# Nanobody mutations against a HigB toxin

The target is a type II toxin-antitoxin system HigB family toxin from Pseudomonadota.

Target sequence: MRIISKTALVQFWTAHPQAESRLQAWYAALSKCQASDFNELKQTFSTADYVPKKYTVFDVGGNAYRVIAVIHYNTQMAYIRAVLTHAEYDKWTKDNRGK

Starting nanobody, numbered sequentially along the chain: QLQLVESGGGLVQAGGSLRLSCTASGFIYDGGWFRQGPGKEREFVASISGSDGSTNYADSVKGRFTISRDNAKNTLYLQMNSLKSEDTAVYYCAATTFIVVDIEADPDFATYWGKGTRVTVSS

All structures and binding changes here are computed rather than measured, and reflect how a structure prediction model rates each variant's interface.

## Design 1: G50R and S51M

With G50R and S51M in its second binding loop, CDR2, the nanobody outperforms the starting design in silico. Ser51 hydrogen-bonds to the target's Gln11 and rests against it, whereas Met51 only grazes it. Neither glycine nor arginine at position 50 keeps a lasting hold on the target, so the contacts do not explain the gain. Both mutations enter the baseline, the best design so far.

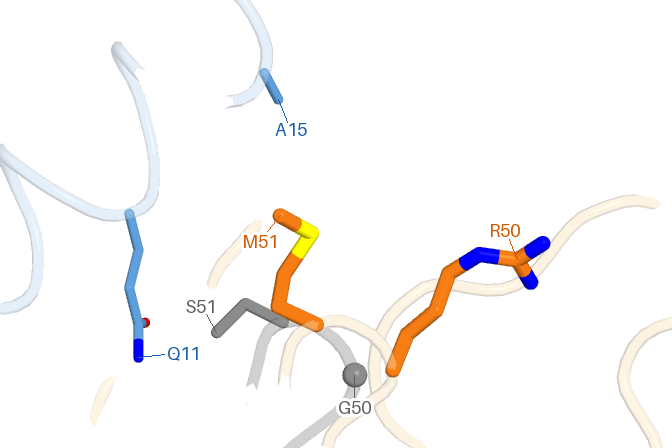
G50R and S51M near target Gln11 and Ala15, with old side chains in gray, new ones in orange and target residues in blue. Each close-up shows one of several predicted models, with close polar atoms joined by dashes; some don't hold up in repeat predictions, and the text doesn't count them.

## Design 2: F98V and V101I

Combining F98V and V101I in the long CDR3 loop puts the design far behind the baseline in the prediction. The binder's Phe98 normally nestles among target Ala82, Leu84, Glu88 and Trp92, while its Val101 pairs backbone to backbone with target Arg81. The variant cannot be placed reliably on the toxin. Valine is probably too short to replace the ring, although this pair cannot separate the two effects.

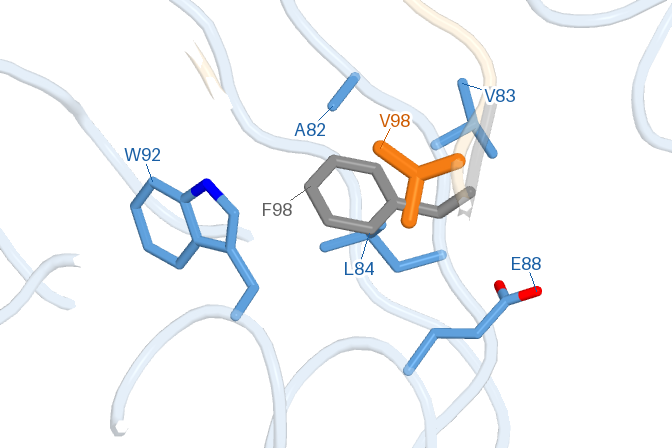
F98V beside target Ala82, Leu84, Glu88 and Trp92.

## Design 3: V101Y

V101Y underperforms badly in silico. The baseline's valine lies against target Arg81, where the two main chains come close enough to hydrogen-bond. With tyrosine, the model finds no convincing complex. A large aromatic ring may simply have no room where the backbones run so close.

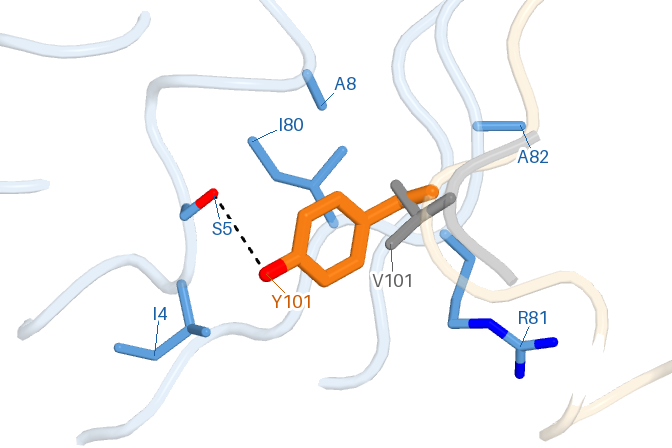
V101Y with target Ile4, Ala8, Ile80 and Arg81.

## Design 4: F109W

The CDR3 mutation F109W comes out far behind in the prediction. Phe109 occupies a pocket lined by the target's Tyr55, Ile68, Arg81, Ala82 and Trp92, and the tryptophan variant has no dependable binding arrangement. Both side chains are aromatic, so the likely difficulty is fitting the larger double ring into that space.

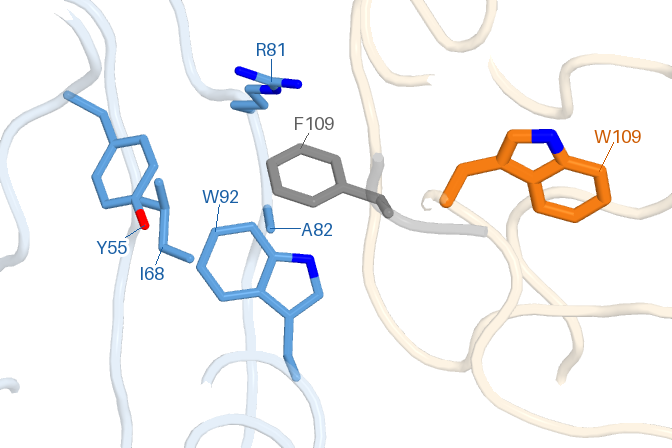
F109W among target Tyr55, Ile68, Arg81, Ala82 and Trp92.

## Design 5: V101I

On its own, V101I underperforms the baseline by a wide margin in silico. Isoleucine keeps valine's branched, hydrophobic character and adds just one carbon, yet the backbone pairing with target Arg81 gives way to an uncertain placement of the whole nanobody. This suggests a tight size limit. It also means that design 2 tells us little about F98V, since V101I alone suffices for a large loss.

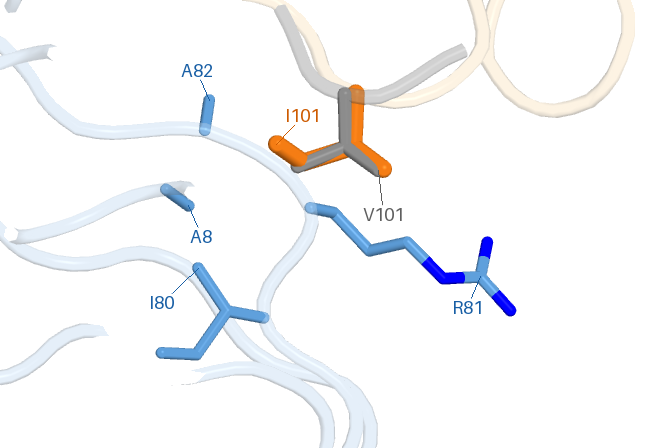
V101I next to target Ala8, Ile80, Arg81 and Ala82.

## Design 6: I99V and P107S

Together, I99V and P107S leave the nanobody far behind in the prediction. Its Ile99 leans on target Gln11 and Phe12 and shares a main-chain hydrogen bond with target Val83, while its Pro107 has no persistent partner on the toxin. The variant yields no trustworthy complex. Valine may weaken the packing, and losing proline may loosen CDR3, but neither mutation is tested alone.

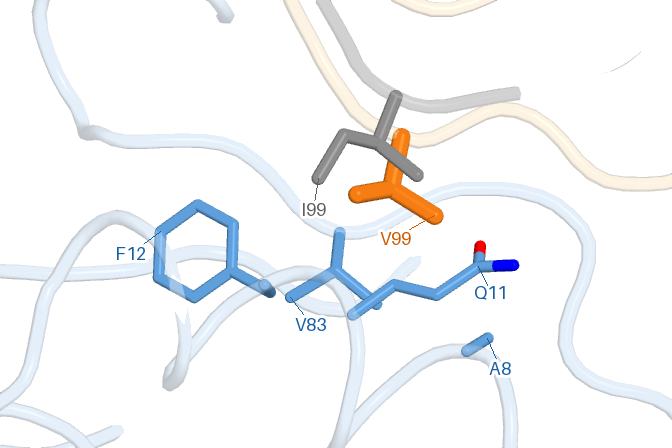
I99V alongside target Ala8, Gln11, Phe12 and Val83.

## Design 7: G31M and I103L

The pair G31M, in CDR1, and I103L, in CDR3, comes out ahead in the prediction. Neither position consistently touches the target before or after. Elsewhere, however, the binder's Asp52 gains a hydrogen bond to target Gln11. An indirect adjustment of the loops is plausible, though it cannot be assigned to either mutation. Both are carried forward.

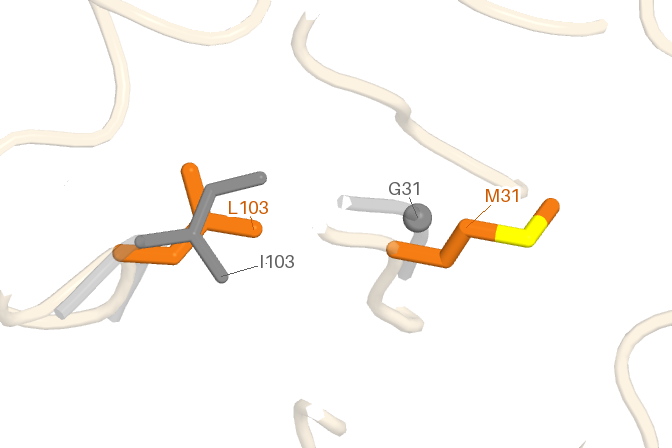
G31M and I103L, with no target residue close enough to be drawn.

## Design 8: I99V and F109L

I99V with F109L underperforms the new baseline in silico. Val99 only skims target Gln11, Arg81, Ala82 and Val83, lacking isoleucine's firm packing and backbone hydrogen bond. Leu109 still presses on target Tyr55, Arg81 and Trp92 but loses Ile68 and Ala82. The bond from binder Asp52 to target Gln11 also disappears. Both replacements remain hydrophobic, so the loss probably reflects smaller side chains filling their sites less completely.

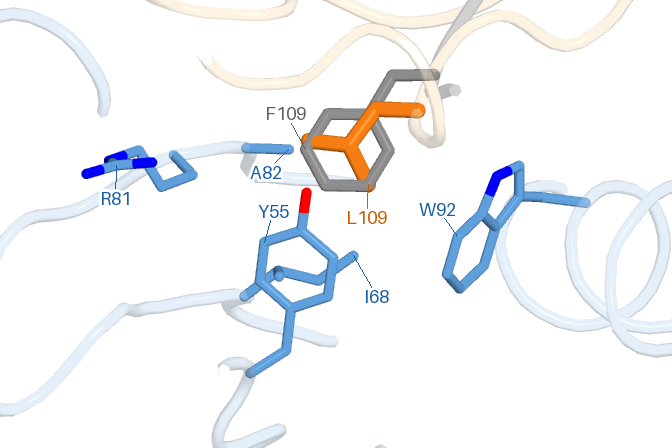
F109L with target Tyr55, Ile68, Arg81, Ala82 and Trp92.

## Design 9: F98Y

F98Y comes out a long way behind in the prediction. It adds only a hydroxyl to the ring that sits against target Ala82, Leu84, Glu88 and Trp92, but the model can no longer settle on a complex. A buried hydroxyl needs both space and a hydrogen-bond partner, and this largely nonpolar site may offer neither.

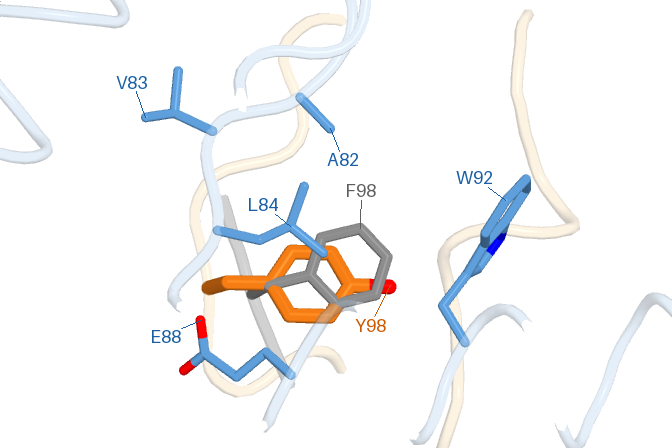
F98Y near target Ala82, Leu84, Glu88 and Trp92.

## Design 10: D52T and T97S

D52T plus T97S runs about level with the baseline in silico. Thr52 rests against target Gln11 where aspartate makes a hydrogen bond, and Ser97 brushes target Glu88 as lightly as threonine does. The Asp52 hydrogen bond therefore looks replaceable, at least in this pairing. Neither mutation is kept.

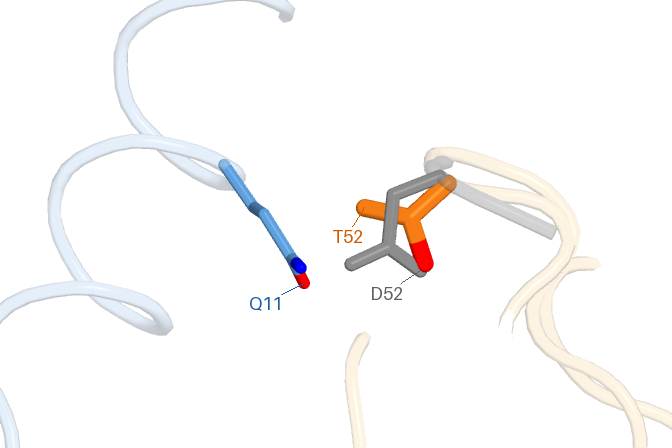
D52T beside target Gln11.

## Design 11: I28T

The CDR1 mutation I28T outperforms the baseline in silico. Neither isoleucine nor threonine makes a sustained contact with the toxin, so the interface offers no direct explanation. A smaller, more polar side chain might suit the loop's own conformation, but that is conjecture. Thr28 joins the baseline.

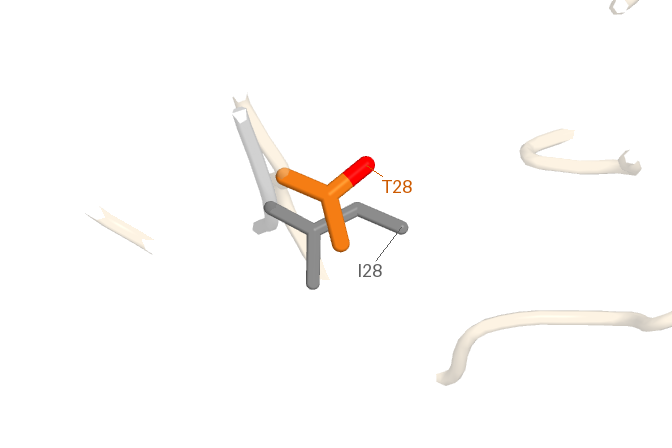
I28T, with no target residue near enough to show.

## Design 12: V101P

With V101P, the design falls far behind in the prediction. Val101 sits against target Ile80 and Arg81 and hydrogen-bonds to the Arg81 backbone, whereas the proline variant has no reliable placement. Proline lacks an amide hydrogen and restricts the main chain, so it is probably a poor partner for the target's strand.

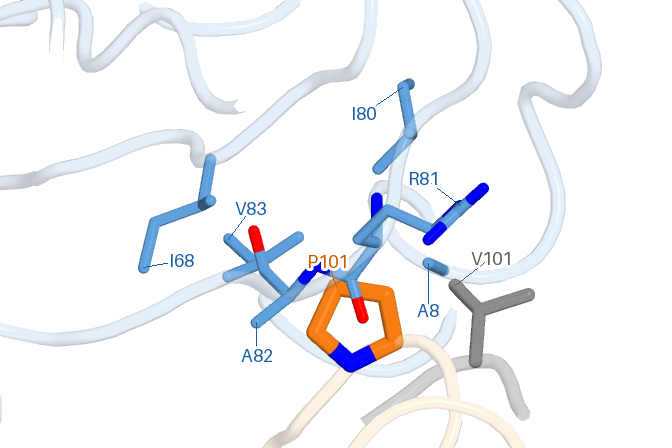
V101P laid onto the earlier design's pose, near target Ile80, Arg81 and Ala82.

## Design 13: D108L

D108L roughly ties with the baseline in the prediction. The hydrogen bond from this position to target Trp92 uses the binder's backbone, and leucine preserves it. That likely explains why exchanging a charged side chain for a hydrophobic one matters so little. The baseline retains Asp108.

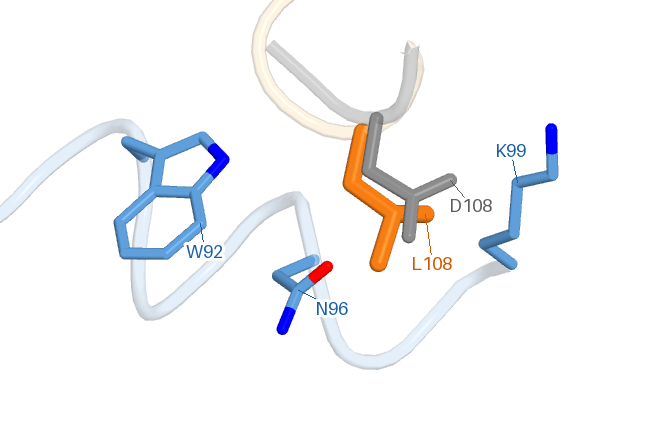
D108L with target Trp92, Asn96 and Lys99.

## Design 14: T97I and D106E

T97I and D106E together underperform severely in silico. Thr97 hardly reaches target Glu88, but Asp106 forms salt bridges with target Lys54 and Arg81 and a hydrogen bond with target Tyr55. No credible complex emerges for the variant. Glutamate keeps the charge but extends it by one carbon, which could misalign this network, although a contribution from Ile97 cannot be excluded.

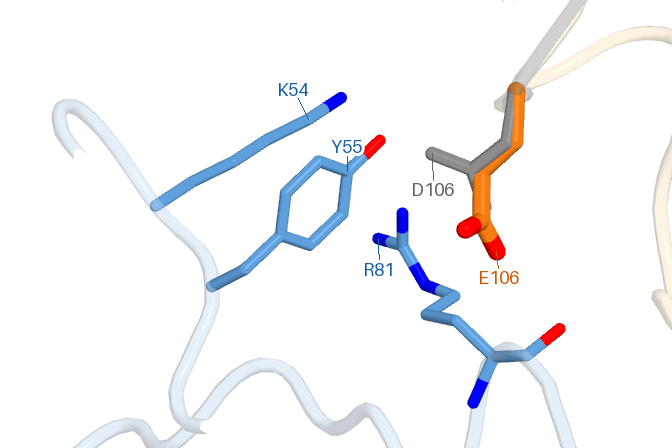
D106E laid onto the earlier design's pose, beside target Lys54, Tyr55 and Arg81.

## Design 15: T97H

T97H comes out ahead of the baseline in the prediction. Where threonine makes only glancing contact with target Glu88, histidine hydrogen-bonds to that residue's backbone and lies against Glu88, Lys91 and Trp92 on the target's helix. Its ring offers a flat packing surface along with nitrogens that can hydrogen-bond, a combination that appears to suit this partly polar patch. His97 is carried forward.

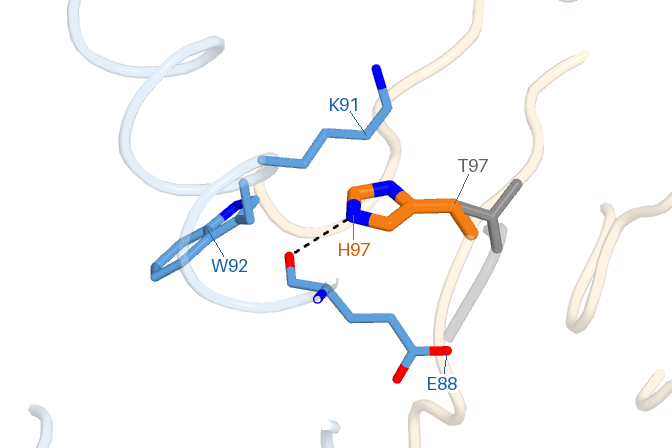
T97H next to target Glu88, Lys91 and Trp92.

## Design 16: H97Q

H97Q underperforms the updated baseline in silico. Glutamine touches target Glu88 and Lys91 only faintly, giving up the hydrogen bond to the Glu88 backbone and the packing against target Trp92. Since glutamine can also form hydrogen bonds, polarity alone seems insufficient, and histidine's rigid ring may be what holds the interaction in place. His97 stays.

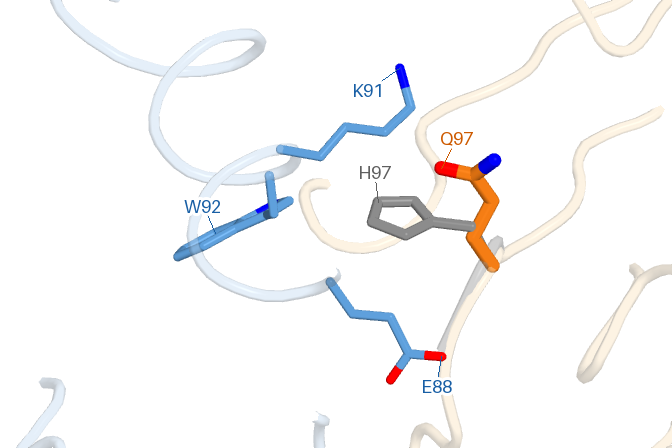
H97Q with target Glu88, Lys91 and Trp92.

## Design 17: D106N and Y112L

The combination of D106N and Y112L lands far behind in the prediction. Asn106 loses the salt bridges to target Lys54 and Arg81 and the hydrogen bond to target Tyr55, retaining just a light touch on Arg81. Leu112 loses tyrosine's contact with target Lys91. The binder's His97 also lets go of the target's Glu88 backbone and Trp92.

Asparagine resembles aspartate in shape but is neutral, so the missing charge is a likely cause. Y112L may share the responsibility.

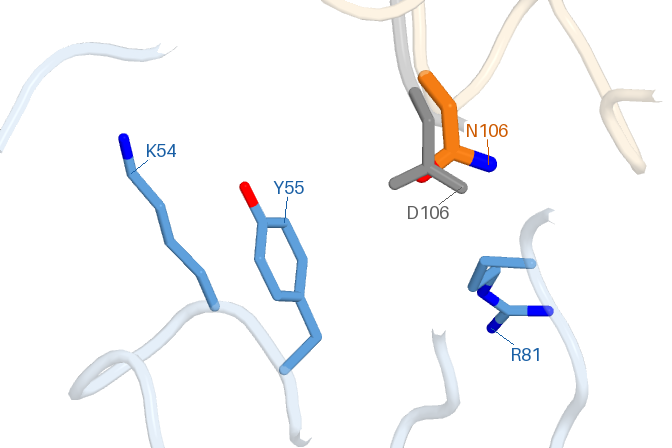
D106N near target Lys54, Tyr55 and Arg81.

## Design 18: F98S and F109I

F98S with F109I underperforms heavily in silico. In the baseline, both phenylalanines touch target Ala82 and Trp92, with Phe98 extending to target Leu84 and Glu88 and Phe109 to target Tyr55, Ile68 and Arg81. Without the rings, the nanobody's position becomes uncertain. A small polar serine and a branched isoleucine probably leave much of this surface unfilled, though their separate effects are unknown.

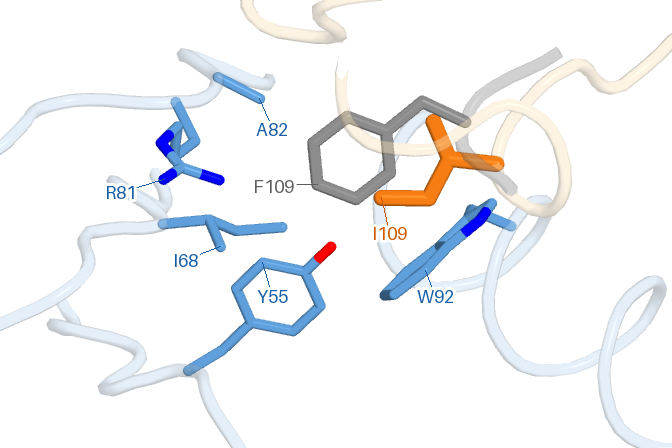
F109I laid onto the earlier design's pose, among target Tyr55, Ile68, Arg81, Ala82 and Trp92.

## The resulting nanobody

The best overall is design 15, which carries I28T, G31M, G50R, S51M, T97H and I103L. It far outperforms the starting nanobody in silico, and its interface is predicted with confidence.

Final sequence: QLQLVESGGGLVQAGGSLRLSCTASGFTYDMGWFRQGPGKEREFVASISRMDGSTNYADSVKGRFTISRDNAKNTLYLQMNSLKSEDTAVYYCAATHFIVVDLEADPDFATYWGKGTRVTVSS

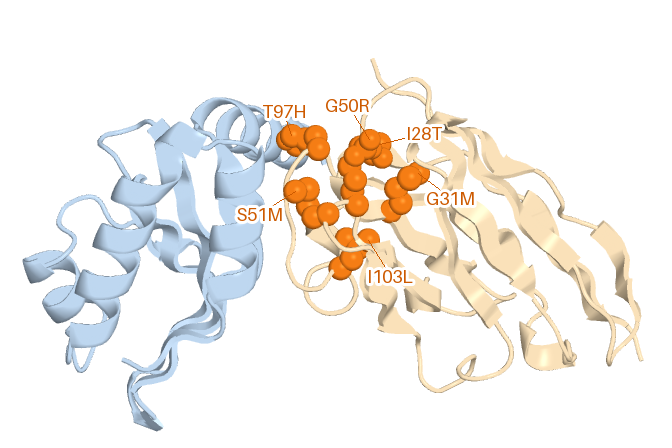
The whole final complex, with the target in pale blue, the binder in pale orange and side chains that differ from the start as orange spheres.

## What this target wants from a binder

The predictions favor a CDR3 that pairs with the target's strand from Ile80 to Leu84. The binder's Ile99 and Val101 provide backbone hydrogen bonds to target Val83 and Arg81, respectively. Valine is strongly preferred at 101, where isoleucine, tyrosine and proline each cause a large predicted loss. Isoleucine is the safer choice at 99, although valine is tested there only alongside other mutations.

Phenylalanines at binder positions 98 and 109 cover the hydrophobic surface around target Ala82 and Trp92. Tyrosine at 98 and tryptophan at 109 are strongly disfavored, and every paired design with a smaller residue at either position also falls behind.

For polar contacts, the predictions favor aspartate at 106, facing target Lys54, Tyr55 and Arg81. Designs that lengthen or neutralize it fare poorly, though each carries a second mutation. Histidine at 97 engages the target's helix better than threonine or glutamine, and the binder's Tyr112 adds packing against target Lys91.

There appears to be more freedom at binder positions 52 and 108. The mutations at 28, 31, 50, 51 and 103 accompany predicted gains that their own contacts do not explain. Overall, the predictions favor varying these peripheral positions while preserving the size, shape and charge of the central CDR3 side chains.